# Mutating a minibinder against a BON domain-containing protein

The target was a BON domain-containing protein from Planctomycetia.

Target sequence: MNACDIFTTEPTTVLTSSPLPQLRRLSVTTTDHEVVITGRVTSYYMKQLAQESIRSVLGTRRLLNHVEVCPN

Starting binder sequence: SKMRVKGMDVLIWPLPDGRVFAFFEKLSKSQKELIRKLARESGVKSPWDGNDAVLVFKNADAFRAFLEKLENN

Here is the predicted structure of the unmutated complex.
């Protein structure tokens, strides 16, 4: 295993590394088959951005985007 | 990371697959028009959230090329 394999490839770590506060506070639940995002954002745009940010680290698991959109 | 370009604050989010998300915050009307123009010319999708713009670049080279265009305008 090389050093690159220890870098953040998990969905949770991608989101917690985001410069966007709304995305850093989202929660992720991972099983062998699914990744589920939960939490609240202020726009549909932010909800989709969370999904797009982790797309490449899903592997074969499906994504369930359960983020709620609560406009200010 | 964060930087300032042509009076705009830009948040930079490099992703594990090599893409770069760039967030231009609190844009004026003229800044929005400029970003839209340059994104269109560069073939970069530019979804908006009010006065903020997000540009999605396929890699860091594409992002740097866009910044050069922006600085020259």
């Amino acid at each position: 295993m090389n050093a690159c394999d220890i870098f953040t490839t998990e969905p949770t770590t991608v989101l917690t590394s985001s410069p966007l506060p709304q995305l850093r506070r989202l929660s992720v639940t991972t099983t062998d088959h699914e990744v589920v995002i939960t939490g609240r954002v202020t726009s549909y745009y932010m909800k989709q951005l969370a999904q797009e940010s982790i797309r490449s680290v899903l592997g074969t698991r499906r994504l369930l985007n359960h983020v709620e959109v609560c406009p200010n | 990371s964060k930087m300032r370009v042509k009076g705009m604050d830009v948040l930079i989010w490099p992703l594990p697959d090599g893409r770069v998300f760039a967030f231009f915050e609190k844009l004026s009307k003229s800044q929005k028009e400029l970003i839209r123009k340059l994104a269109r010319e560069s073939g970069v999708k530019s979804p908006w959230d009010g006065n903020d713009a997000v540009l999605v670049f396929k890699n860091a080279d594409a992002f740097r090329a866009f910044l050069e265009k922006l600085e020259n305008n």

All structures and binding effects described here were predicted by computation, and none was measured.

Trial 1. With the starting binder as the template, L11A and F23Y together were predicted to impair binding. A11 still touched target P19, as the leucine had. Y23 kept the phenylalanine's contact with target L20 but met target M46 in place of L49. A smaller side chain at 11 or a hydroxyl among leucines at 23 could have been the cost, and neither mutation was kept.

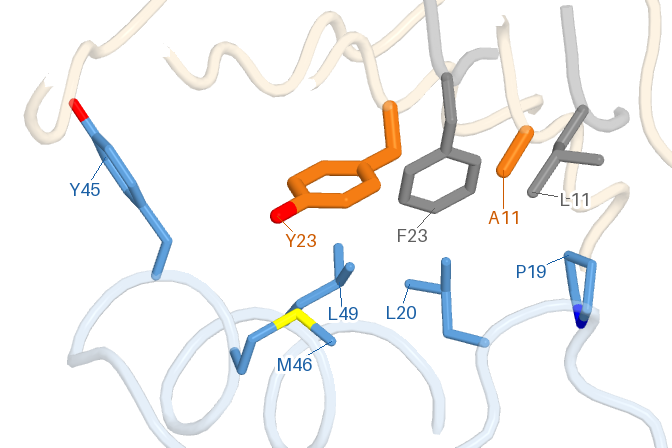
F23Y and L11A, with old side chains in gray, new ones in orange, and target P19, L20, Y45, M46 and L49 in blue. Each close-up shows one of several predicted models, with close polar atoms joined by dashes; a bond that most other predictions lack is treated as absent in the text.

Trial 2. D49G left predicted affinity about the same and was not adopted. The aspartate, on the binder's fourth strand, had hydrogen-bonded to target S43 and rested against target Y45. Glycine did neither, and the salt bridge from binder R19 to target E52 also disappeared, suggesting that these interactions added little net benefit.

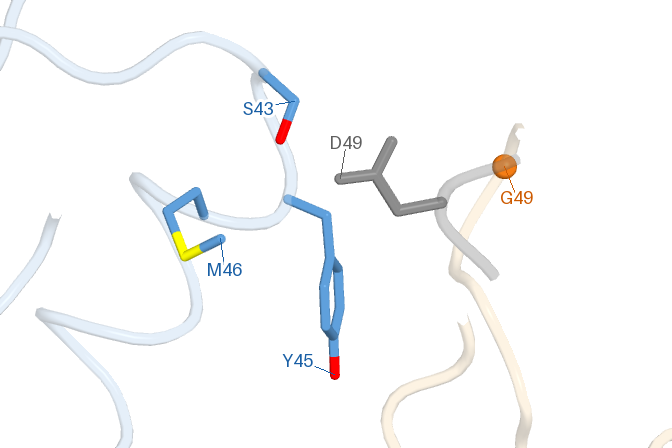
D49G beside target S43, Y45 and M46.

Trial 3. Predicted affinity was lower with K45F, so the template stood. Neither side chain at this loop position made lasting contact with the target. Binder L11 lost its contact with target P19, but the contacts did not show how the mutation caused this.

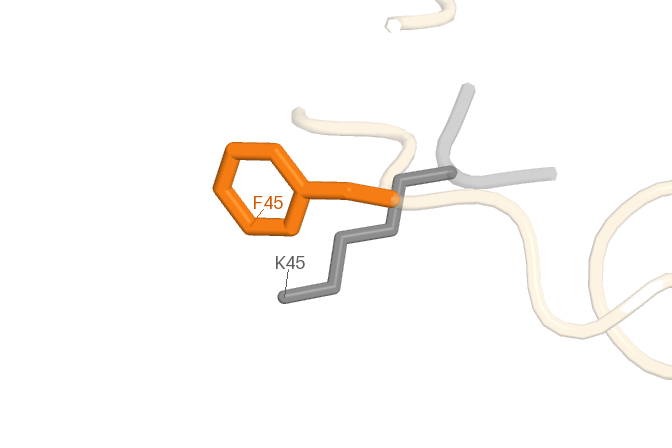
K45F, with no target residue near enough to draw.

Trial 4. D17P was predicted to impair binding severely and was rejected. The loop aspartate had lain against target S56, whereas the mutant could not be placed reliably on the target. A second proline directly after binder P16 would restrict the backbone and may have distorted the loop.

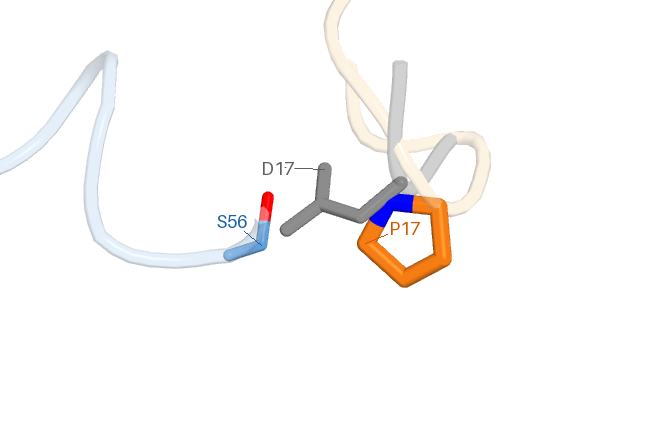
D17P with target S56.

Trial 5. K2R, K6N and K32Q made no appreciable difference to predicted binding and were set aside. These positions, in the binder's first strand, a loop and the first helix, had no persistent target contact before or after.

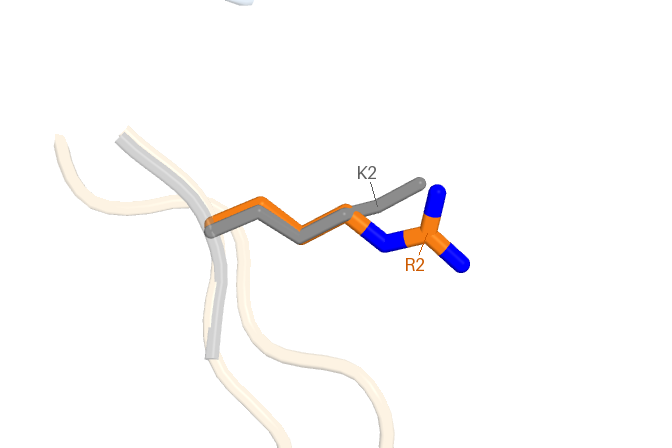
K2R, with no target residue within drawing range.

Trial 6. The pair D49N and V56I was predicted to improve binding and gave the new template. N49 stayed against target Y45 but lacked the aspartate's hydrogen bond to target S43. Binder position 56, on the fifth strand, did not engage the target steadily as either valine or isoleucine. The contacts did not explain the gain, and neither mutation could be credited alone.

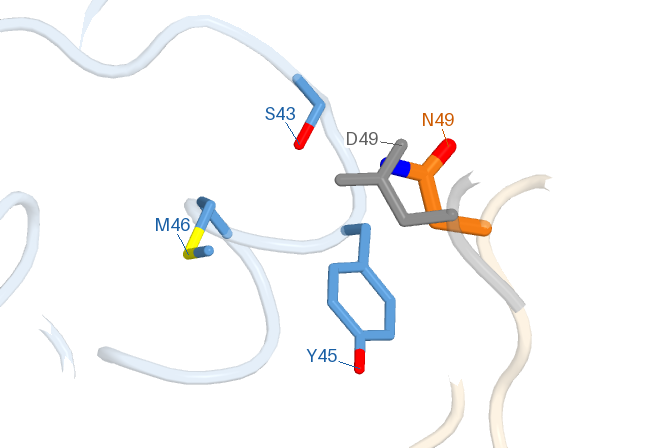
D49N near target S43, Y45 and M46.

Trial 7. With E25Q and D61R, predicted affinity was essentially unchanged, and the template was retained. Binder residue 25 only grazed target L20, whether charged or neutral, and residue 61 in the second helix stayed out of the interface.

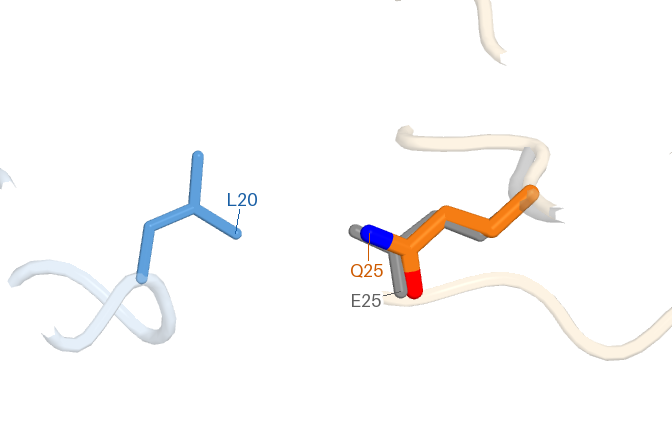
E25Q next to target L20.

Trial 8. F23I was predicted to improve binding greatly and was carried forward. In the template, this third-strand phenylalanine touched target P19, L20 and L49. Isoleucine kept P19 and L20 and gave up L49, while binder D52 came into contact with target Y45. As the only mutation, F23I accounted for the gain. A compact, branched hydrophobic residue suits a strand, and it may have let the sheet settle more closely onto the target.

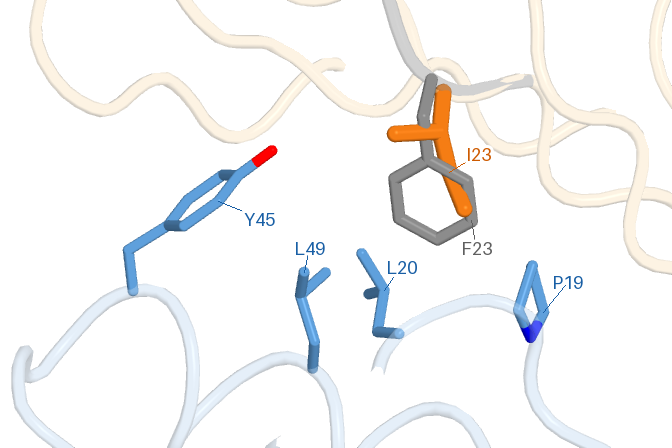
F23I among target P19, L20, Y45 and L49.

Trial 9. F21Y with D52G gave much lower predicted affinity, and both were discarded. Binder F21 had lain against target E52 and S53, but tyrosine touched target L49 instead, and G52 lost the aspartate's contact with target Y45. Binder W48 gained contact with Y45, while binder W13, L15 and P47 parted from target V14, S56 and Y45, respectively. The added hydroxyl may have shifted the sheet, or glycine may have loosened the fifth strand.

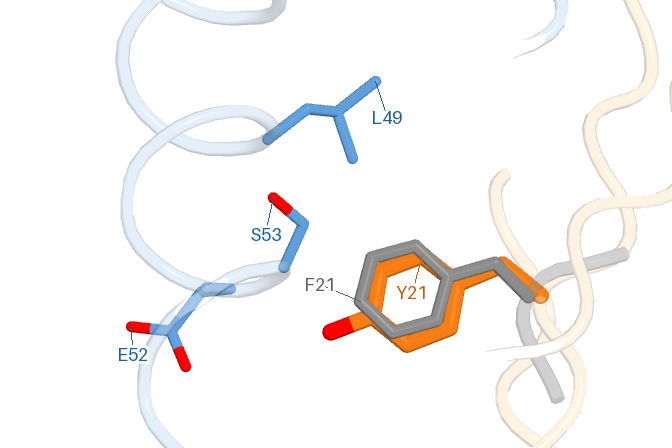
F21Y with target L49, E52 and S53.

Trial 10. Predicted affinity was higher with L15M, P47L and V54A, and all three entered the template. M15 preserved the contacts with target S53 and S56, and A54 those with target Y45 and L49. Where proline had reached only Y45, L47 also met Q48 and L49 of the target helix. Binder F21 gained contact with target L49, and binder I56 with target E52. A longer side chain at 47 beside a shorter one at 54 plausibly fitted the helix better, although no mutation was tested alone.

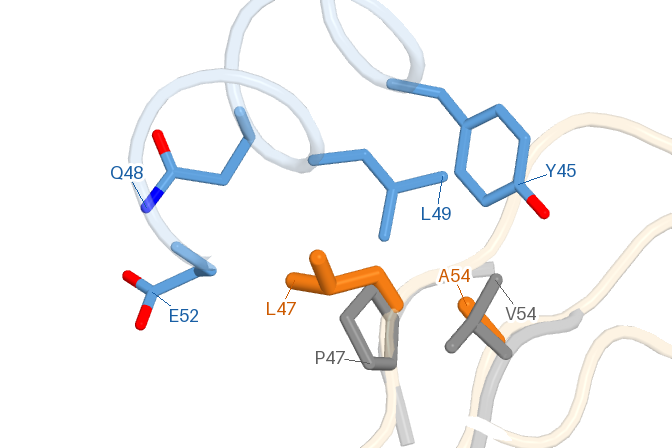
P47L and V54A with target Y45, Q48, L49 and E52.

Trial 11. D17H and F21R were predicted to impair binding sharply and were not kept. H17 only brushed target S56, on which the aspartate had rested. R21 kept target L49 and hydrogen-bonded to target S53, but lost the ring's packing against target E52 and S53. Binder W13 and M15 separated from target V14 and S56, respectively, and binder R19 lost its hydrogen bond to the backbone of target E52. Burying a charge is costly, and together with trial 9 this hinted that position 21 preferred a nonpolar side chain, though each trial included a second mutation.

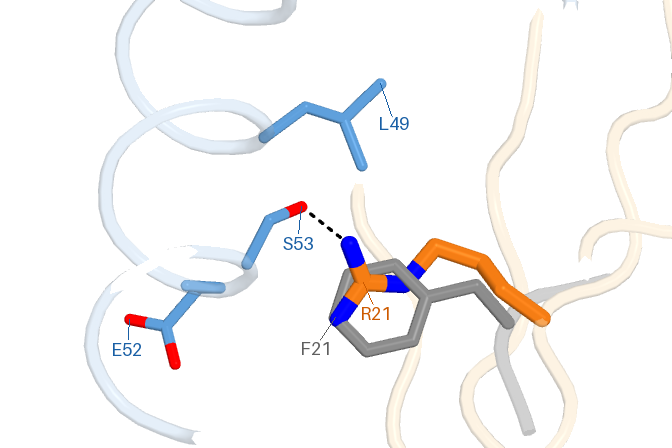
F21R beside target L49, E52 and S53.

Trial 12. Combining R19K, L47Y and N49E left predicted binding about level, so the template remained. K19 lost the arginine's hydrogen bond to the backbone of target E52. Y47 kept the leucine's partners and added packing and a hydrogen bond with that glutamate, while E49 stayed on target Y45. Binder F21 lost target L49, and a salt bridge that binder K45 now made to target E52 in the template was broken. Gains and losses may have cancelled.

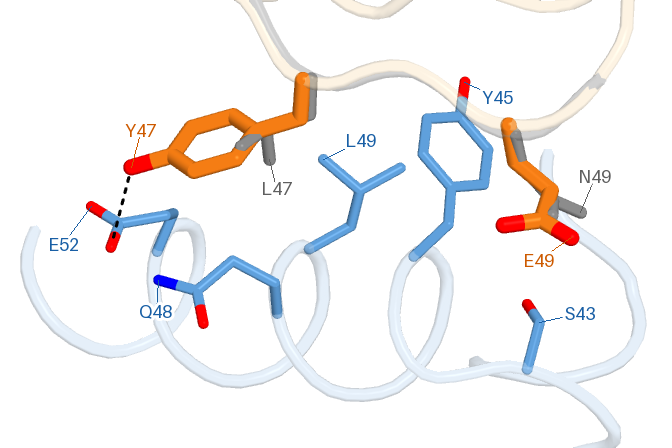
L47Y and N49E with target S43, Y45, Q48, L49 and E52.

Trial 13. N49G was predicted to be roughly neutral and was not adopted. Glycine retained only a trace of the asparagine's contact with target Y45. As in trial 2, the side chain at binder position 49 appeared dispensable.

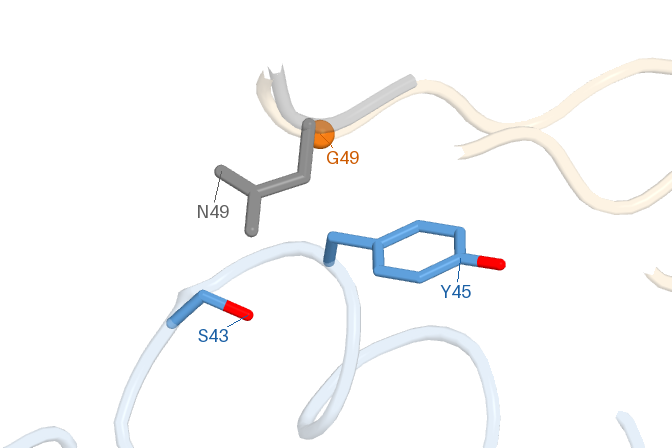
N49G near target S43 and Y45.

Trial 14. Predicted affinity was far lower with M15A, N49E and I56V, which were rejected. A15 no longer reached target S53 and S56, and V56 lost target E52. Binder E49 kept target Y45 and added a hydrogen bond to target S43, binder R19 formed one to target S56, and binder K45 leaned against target E52. Since N49E had been tolerated in trial 12, the shortened hydrophobic side chains were the likelier cause.

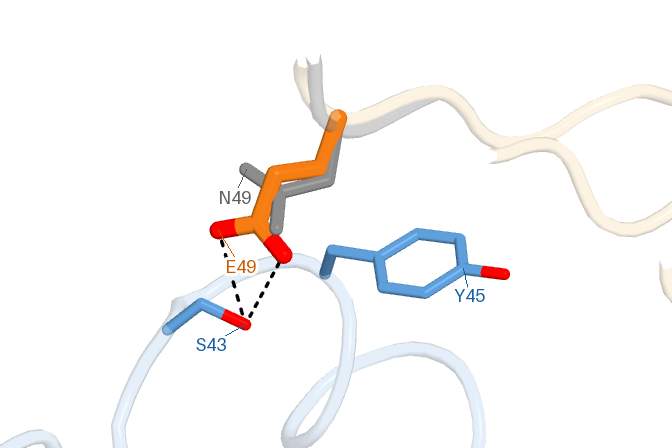
N49E with target S43 and Y45.

Trial 15. S42A, K45F and N49D produced no clear change in predicted affinity, and none was retained. Binder position 42 remained out of contact, F45 replaced the salt bridge to target E52 with packing against it, and D49 stayed on target Y45. K45F alone had been predicted to impair binding in trial 3, so its effect seemed to depend on the surrounding sequence.

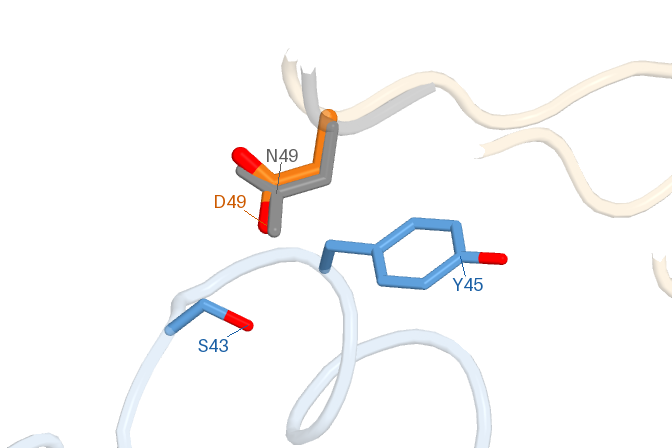
N49D beside target S43 and Y45.

Trial 16. L47F and A54L were predicted to impair binding, leaving the template in place. F47 kept target Y45 and Q48 but traded target L49 for E52. L54 held the alanine's contacts and added a backbone hydrogen bond with target Y45, yet binder F21 lost target L49. Enlarging both side chains may have crowded this face of the target helix.

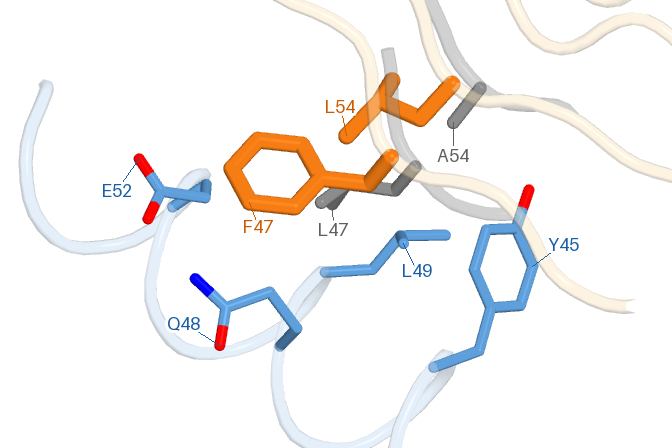
L47F and A54L with target Y45, Q48, L49 and E52.

Trial 17. A22G left predicted affinity much as it was and was not kept. Neither residue made lasting target contact. Side chains alternate sides along a strand, so this one probably faced away from the surface formed by binder F21 and I23.

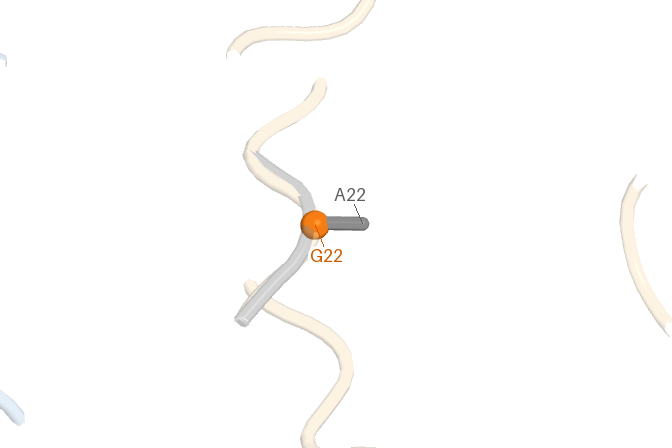
A22G, with no target residue close enough to show.

The best design was the template from trial 10, carrying L15M, F23I, P47L, D49N, V54A and V56I. Its predicted affinity was far higher than that of the starting binder, and its interface was modelled with confidence.

Final binder sequence: SKMRVKGMDVLIWPMPDGRVFAIFEKLSKSQKELIRKLARESGVKSLWNGNDAALIFKNADAFRAFLEKLENN

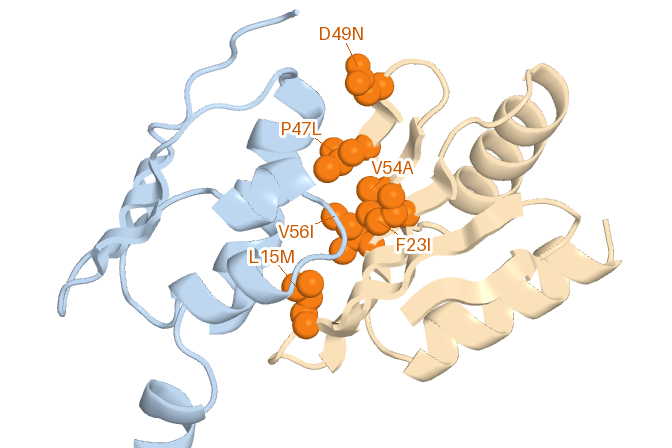
The whole final complex, with the target in pale blue, the binder in pale orange and side chains that differ from the start as orange spheres.

The predictions favored a largely hydrophobic sheet laid against the target. Binder W13 spanned target V14, S18, P19, L23 and S53, flanked by binder L11 on target P19 and binder P16 on target T9, V14 and V57, although W13 and P16 were never varied. The clearest preference was for isoleucine over phenylalanine at binder position 23, against target L20.

Along the target helix from Y45 to S56, the favored binder had a long nonpolar residue at 15, phenylalanine at 21, leucine at 47 paired with a small residue at 54, and isoleucine at 56, all inferred from combined mutations. Binder position 49 was permissive, and the polar links from binder R19 and K45 to target E52 appeared replaceable. The predictions argued against proline at binder position 17 and, less directly, against polar groups at 21, shortening 15 and 56 together, or enlarging 47 and 54 together.